A minibinder for a Bosea PTS sugar transporter subunit IIA

The binder covered a surface of helices, loops and strands on PTS sugar transporter subunit IIA from an unclassified Bosea. This surface mixed hydrophobic side chains with acidic and basic ones. All structures and outcomes described here were predicted by computation, and none was measured experimentally.

Target sequence: MNIATFLRAEDIALDLSAANKQAAIEAASELLCPGEDACRKAVLQALLAREQLGSTGLGRGVALPHARSNTLAAPRIALMRLEQSVDFGAADGDPVDLVLAVIWPAEAMDDFLGTLSKFCKMLREPRLLQGLRDVATPEEASELLRLTAEQTAGPDKARA

Starting binder sequence: SVENMTDEEMNRTLMEALREERKRSGEPELSEEELYEIVLELRKFDPHDMKELVRYYLERKARQ

Predicted structure:
């Protein structure tokens, strides 16, 4: 999966206000399905249902809410930086200010495992997390994610 | 069925699936140890989705 294709500046919101985990997931569903009320409601329901099975907090202030939905033909991804951190129940006890939300087509999971693994690996990189906290625009965040994804995918250090 | 699989069987299924997905995506090969570490982390993070993925891959494999 090419992250630059699925996570463009319009899929990124910086300095979002959310009072709690549910409000953050609601905001994510709006970003994943902009102007699509039926999609948004189905995605919200799927993300909340998944969250009830266990926290999607990865630690270090990051959450990766994710779910499958039968209303989509292709994956959708959104990034949010929250103005104030919210409790996601992450194992390290840290509240979350970075949310990378992923919704996947329920009928086509062929690349879901590798994509989830890649995001988990990328979101462990302290330089990426600090960079996402420091960017001024969604365009800068998108470019940083694209560059990091290229480094994570390739073993060739000449590309880093 | 997936409900009767050992952890070892689930891990091997997910490791092979991850190897296959990376090969299809043109990503660098990972060692068996690296694949195992990733699978253990993902199963700890999301045991329900990993179980459903095992079901998905076994069903797909049976149709081929």
């Amino acid at each position: 999966m090419n992250i630059a294709t699925f996570l463009r500046a319009e899929d990124i919101a910086l300095d979002l206000s959310a009072a709690n985990k549910q409000a953050a997931i609601e905001a994510a569903s709006e970003l994943l399905c902009p102007g699509e009320d039926a999609c948004r409601k189905a995605v919200l329901q799927a993300l909340l249902a998944r969250e009830q099975l266990g926290s999607t907090g990865l630690g270090r202030g990051v959450a990766l809410p994710h779910a499958r939905s039968n209303t989509l033909a292709a994956p959708r991804i959104a990034l949010m930086r929250l103005e104030q951190s919210v409790d996601f129940g992450a194992a390290d006890g840290d509240p979350v200010d970075l949310v990378l939300a992923v919704i996947w087509p329920a009928e086509a999971m062929d690349d879901f495992l590798g994509t989830l693994s890649k995001f988990c690996k990328m979101l462990r990189e302290p330089r990426l997390l600090q960079g996402l906290r420091d960017v001024a625009t969604p365009e800068e965040a998108s470019e940083l994610l694209r560059l990091t994804a290229e480094q994570t995918a390739g073993p060739d250090k000449a590309r880093a | 069925s997936v409900e009767n699989m050992t952890d070892e069987e689930m891990n091997r299924t997910l490791m092979e699936a991850l190897r296959e997905e990376r090969k299809r995506s043109g990503e660098p090969e990972l060692s068996e140890e690296e694949l195992y570490e990733i699978v253990l982390e993902l199963r700890k993070f999301d045991p329900h989705d990993m179980k459903e993925l095992v079901r998905y891959y076994l069903e797909r494999k049976a149709r081929q």

The binder had 64 residues and three helices. Each variant carried one or more binder swaps and was compared with the template, the best design up to that point, which changed only when a variant beat it.

Tyr56Pro, in helix 3, was predicted to bind less well than the template. Tyrosine had rested against target Met109 and Asp110 and hydrogen-bonded to the latter. Proline kept no steady contact and may have distorted the helix, since binder Arg60 also lost its salt bridge to target Asp110.

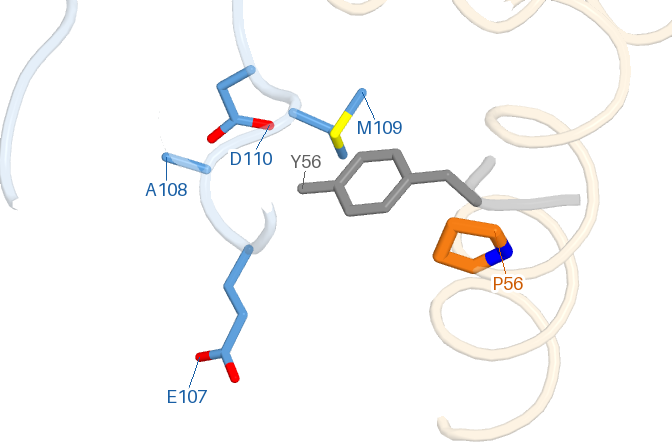
Tyr56Pro beside target Ala108, Met109 and Asp110, with the old side chain gray, the new one orange and target residues blue. Dashes in these pictures mark polar contacts in a single prediction; a bond that most other predictions lack is treated as absent in the text.

Predicted affinity after Leu14Met and Leu18Gln, both in helix 1, stood far below the template's. Met14 lay more fully against target Leu113, while Gln18 kept its contact there and hydrogen-bonded to target Ser117. Binder Met50, however, left that leucine. Neither swap could be blamed individually from this variant.

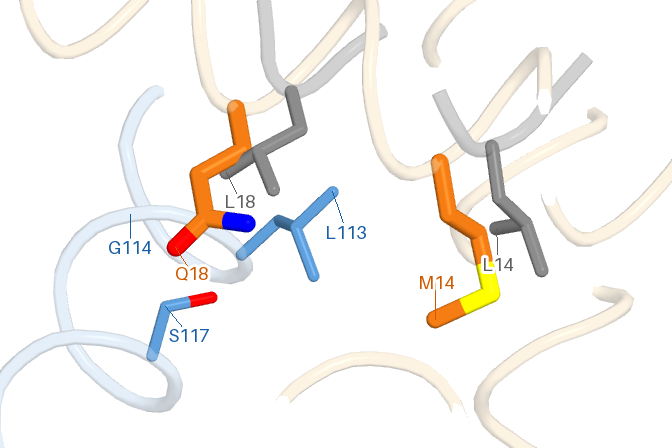
Leu14Met and Leu18Gln near target Leu113, Gly114 and Ser117.

Carrying Leu18Gln alone, the binder formed a weaker modelled interaction than the template did. Glutamine still touched target Leu113, but a polar amide probably suited that greasy neighbor less than leucine had. The milder loss suggested that Leu14Met had added to the pair's cost.

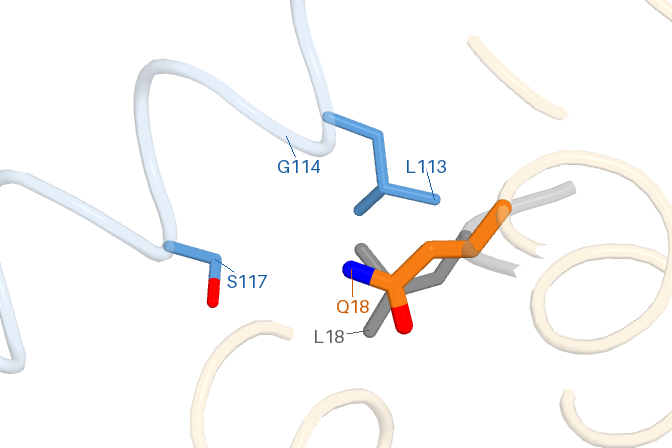
Leu18Gln near target Leu113 and Ser117.

Introduced into the template, Tyr56Leu produced a predicted loss in binding. Leucine only grazed target Arg68 and Met109 and could not hydrogen-bond to target Asp110. Even a hydrophobic, helix-friendly residue apparently could not replace tyrosine's ring and hydroxyl.

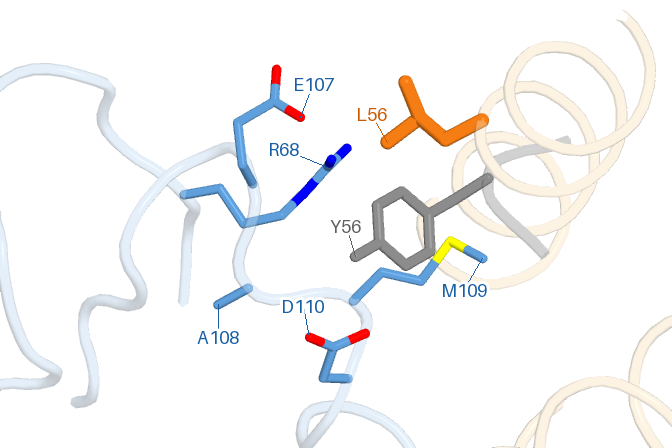
Tyr56Leu near target Arg68, Met109 and Asp110.

With Arg60Lys, late in helix 3, the predicted advantage went to the variant, which became the template. Lysine kept the salt bridge to target Asp110, and binder Tyr56 gained contact with target Ala108. The smaller charged group may have let the tyrosine settle more closely.

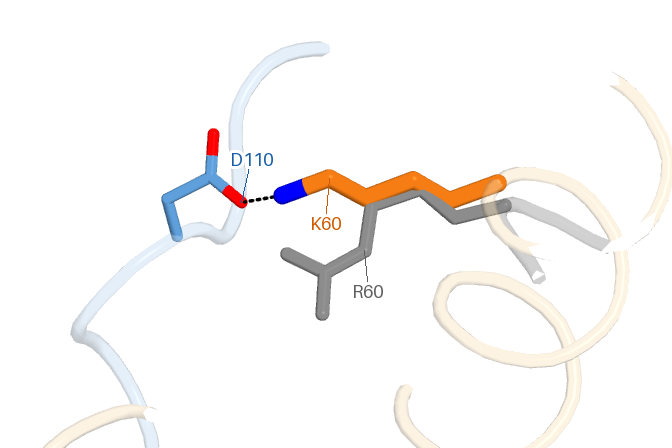
Arg60Lys beside target Asp110.

After His48Asp and Tyr56Met, both in helix 3, computed affinity fell well below the template's. Position 48 barely reached the target before or after. Methionine retained contact with target Met109 but lost tyrosine's hydrogen bonds and its packing against target Ala108 and Asp110. This resembled the earlier tyrosine losses, though Asp48 may have contributed.

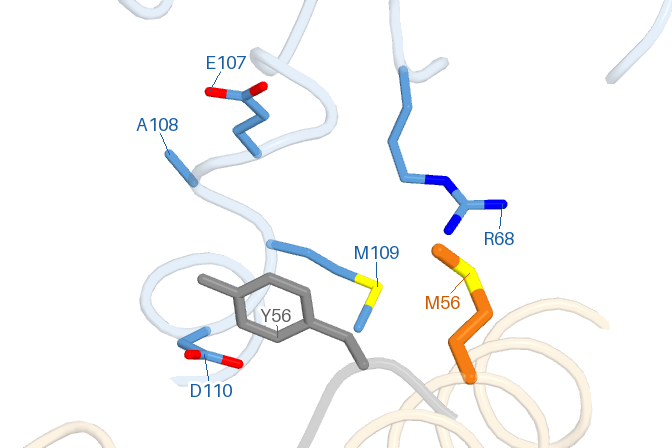
Tyr56Met near target Ala108, Met109 and Asp110.

With Glu27Lys, in the loop after helix 1, the binder was expected to hold the target less tightly than the template did. The residue moved from target Ala153 to a salt bridge with target Asp156, while binder Arg24 lost its bridge to target Asp111. The new charge pair apparently did not repay the rearrangement.

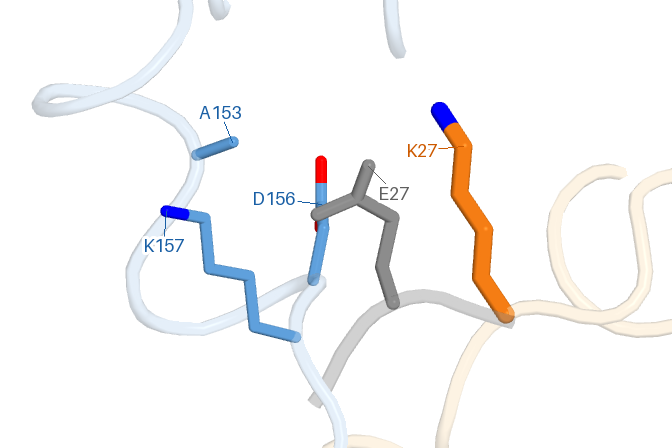
Glu27Lys near target Ala153, Asp156 and Lys157.

Leu14Phe brought a large loss in predicted binding. Phenylalanine lay against target Leu113 as leucine had, but binder Leu53 lost contact with that residue and binder Tyr56 stopped packing against target Asp110. The bulky ring may have crowded helix 3 out of position.

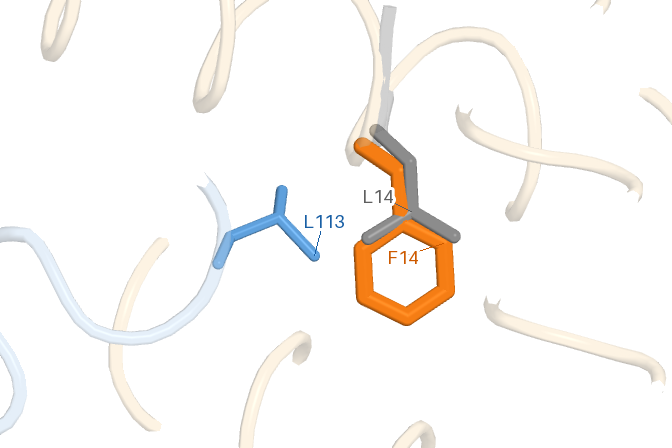
Leu14Phe beside target Leu113.

Against Glu21Arg in helix 1 combined with Glu27Phe, the template held a wide predicted advantage. Arg21 replaced a like-charge approach to target Asp111 with a salt bridge, but gave up glutamate's hydrogen bonds to the backbone of target Asp111 and Gly114. Binder Arg24 lost its own bridge, perhaps through competition. Phe27 shifted from target Ala153 to Lys157, and the two swaps' effects could not be separated.

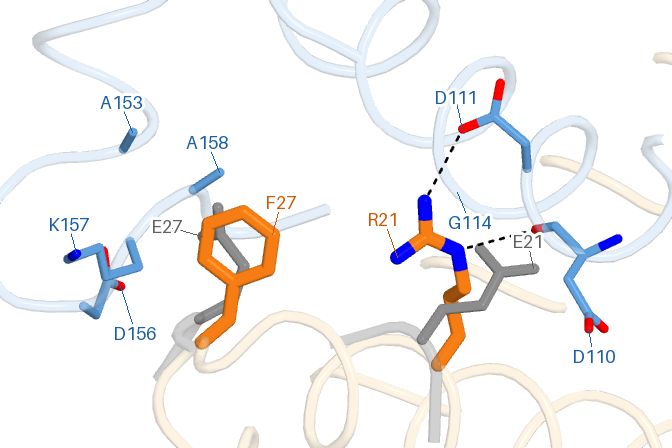
Glu21Arg and Glu27Phe near target Asp110, Asp111, Gly114, Ala153 and Lys157.

Modelled affinity with His48Glu and Tyr56Ile lay far beneath the template's. Glu48 made fuller contact with target Leu53, but Ile56 only brushed target Arg68, Ala106 and Met109, without tyrosine's hydrogen bonds. Losing the tyrosine was again a plausible cause, although the added acid could have mattered too.

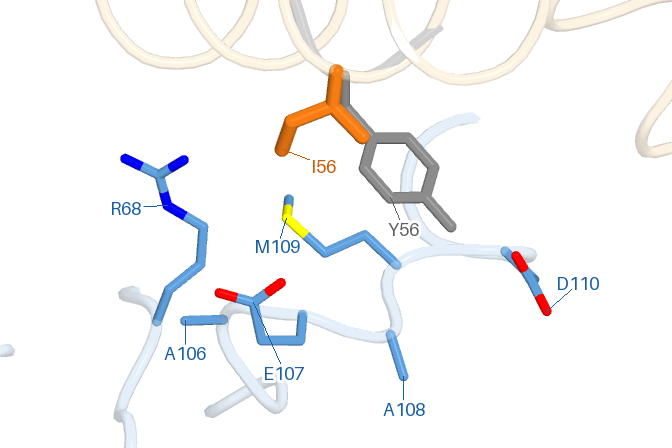
Tyr56Ile near target Arg68, Ala106, Met109 and Asp110.

Carrying Phe45Lys, in helix 2, the binder made a much weaker predicted interaction than the template. The ring had nestled among target Thr56, Leu58, Leu64, His66 and Cys120. Lysine kept only the backbone hydrogen bond to target Arg50, suggesting that a charged chain could not fill this largely hydrophobic pocket.

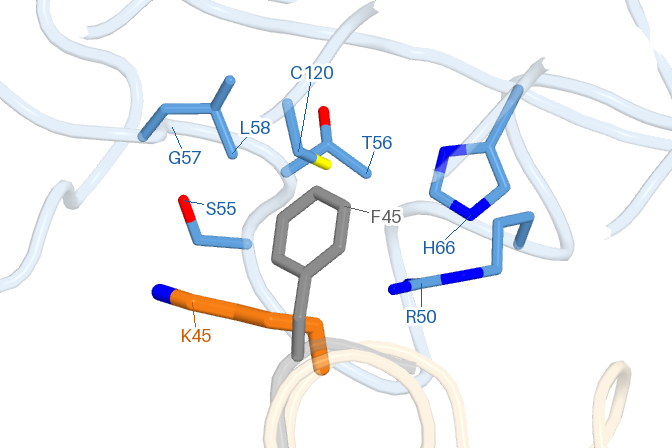
Phe45Lys near target Arg50, Thr56, Leu58, His66 and Cys120.

Placed in the template, Leu18Asn caused a steep drop in computed binding. Asparagine still touched target Leu113, so the contacts alone did not explain it. As with glutamine, polarity was the likely problem, perhaps compounded by asparagine's poor fit in helices.

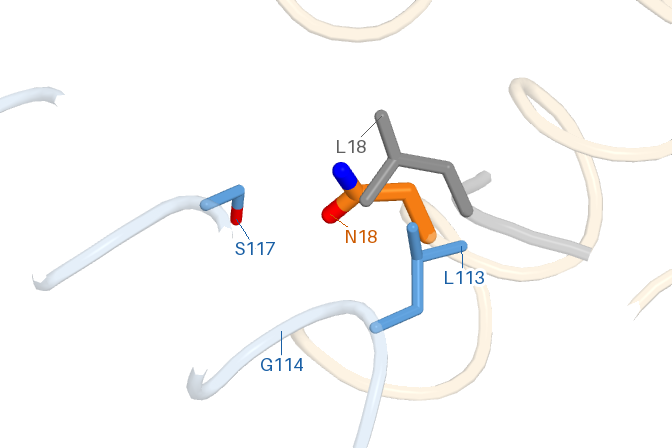
Leu18Asn near target Leu113 and Ser117.

Glu21Arg paired with Asp49Asn, in helix 3, left the predicted advantage with the template. Arg21 again bridged to target Asp111, and binder Arg24 switched to target Asp110. Neutral Asn49 exchanged a salt bridge with target Arg68 for contact with target Phe112. Either swap could have been responsible.

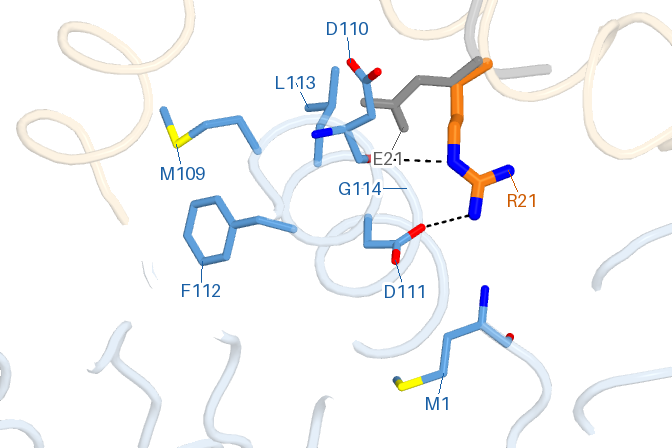
Glu21Arg near target Asp110, Asp111 and Gly114.

Expected affinity after Asp46Ser, in the loop between helices 2 and 3, rose above the template's, and the swap was carried forward. Serine kept aspartate's hydrogen bond and packing with target His66, and replaced the salt bridge to target Arg50 with a hydrogen bond. A small neutral hydroxyl may have been easier to bury there than a charge.

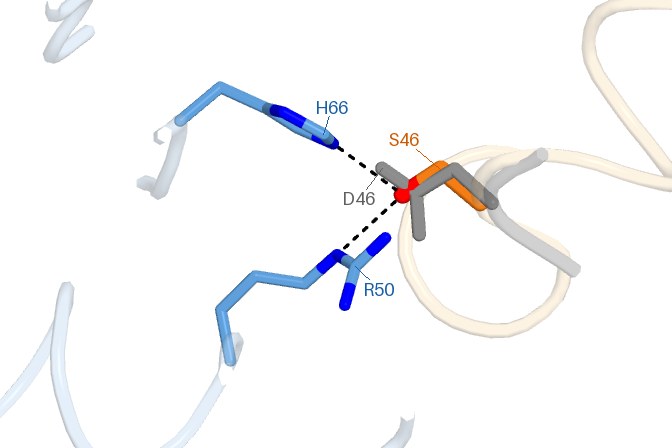
Asp46Ser beside target Arg50 and His66.

With Glu27Lys and Phe45Met together, the modelled interaction was far weaker than the template's. Lys27 lost the salt bridge that glutamate made to target Lys118 in this template. Met45 touched target Leu58, Leu116 and Cys120 but no longer Thr56, Leu64 or His66. The lysine had already proved costly alone, and an incompletely filled pocket probably added to that.

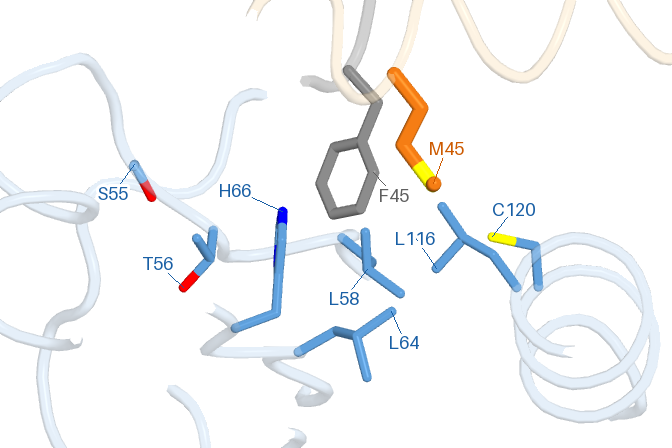
Phe45Met near target Thr56, Leu58, Leu64, His66, Leu116 and Cys120.

Introducing Tyr56Asp lowered predicted binding relative to the template. Aspartate formed a salt bridge with target Arg68 but abandoned tyrosine's contacts with target Ala108, Met109 and Asp110. One charge pair seemed a poor exchange for that combination of packing and hydrogen bonding.

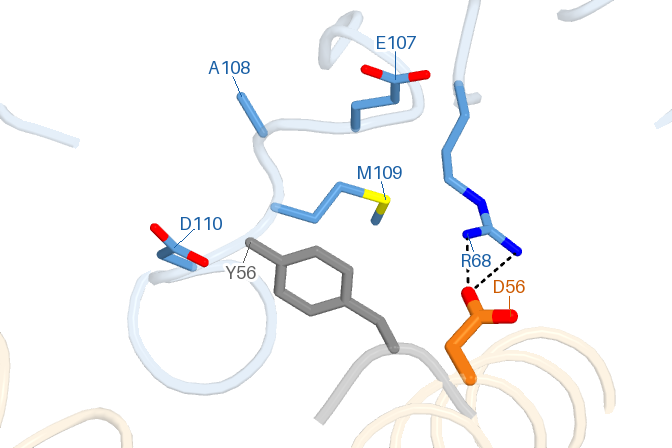
Tyr56Asp near target Arg68, Ala108, Met109 and Asp110.

Leu14Lys gave the template a large advantage in predicted binding. Leucine had rested against target Leu113, whereas the lysine variant could not be placed on the target with confidence. A charge beside that hydrophobic residue was plausibly disruptive, but its contacts remained uncertain.

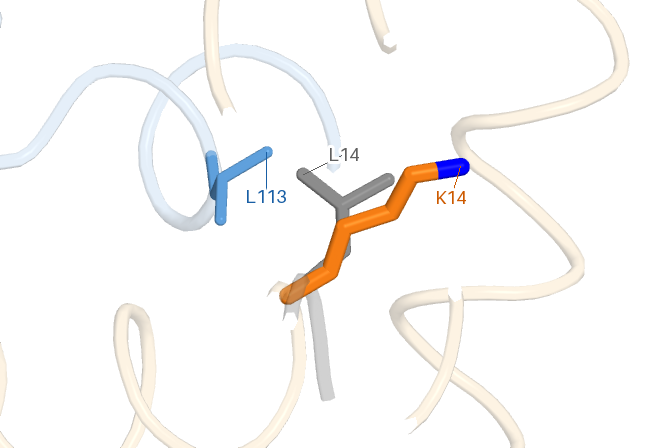
Leu14Lys near target Leu113.

Predicted affinity after Glu37Arg in helix 2 and Leu53Ile in helix 3 stood above the template's, and both swaps were kept. Glu37 had made no steady contact, whereas arginine bridged to target Asp156, despite approaching the like-charged target Arg124. Ile53 retained contact with target Phe112 and Leu113 but released Met109. Binder Leu30 and Glu34 also reached target Pro155, and Glu34 paired with target Lys121. The wider interface may explain the gain, though neither swap was tested alone.

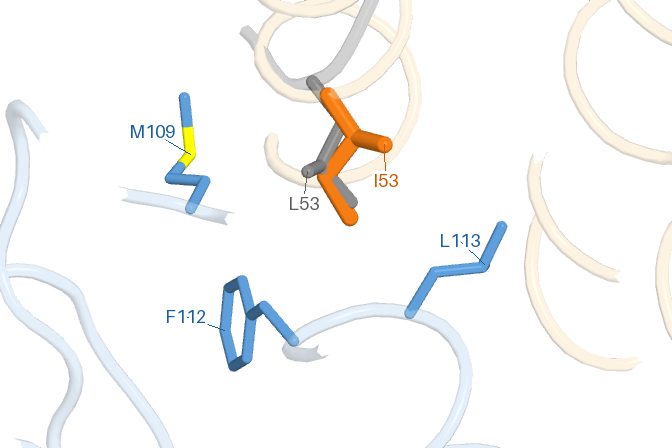
Leu53Ile near target Met109, Phe112 and Leu113.

That last variant was the best overall. It combined Glu37Arg, Asp46Ser, Leu53Ile and Arg60Lys, had a confidently modelled interface, and was predicted to bind far better than the starting design.

Final binder sequence: SVENMTDEEMNRTLMEALREERKRSGEPELSEEELYRIVLELRKFSPHDMKEIVRYYLEKKARQ

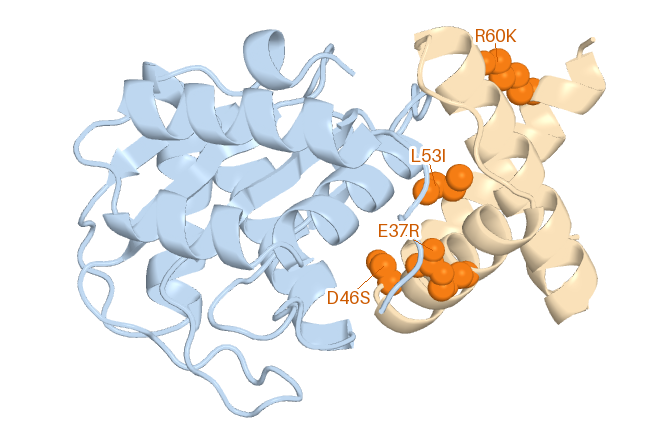
The final complex, with the target pale blue, the binder pale orange and side chains that differ from the start as orange spheres.

For this target, the predictions favored leucines at binder positions 14 and 18 against target Leu113, with an aliphatic residue at 53 alongside. They favored phenylalanine at 45 in the pocket around target Leu58 and Cys120, and tyrosine at 56 to pack and hydrogen-bond along target Ala108 to Asp110. Among polar positions, they preferred serine at 46 beside target Arg50 and His66, lysine at 60 facing target Asp110, and glutamate at 27 near target Lys118. Support for Glu21, Asp49 and Arg37, like that for Ile53, came only from paired swaps. The changes to avoid were polar residues at 18, bulk or positive charge at 14, and replacement of either aromatic ring. A new salt bridge was seldom worth having when existing contacts were lost along the way.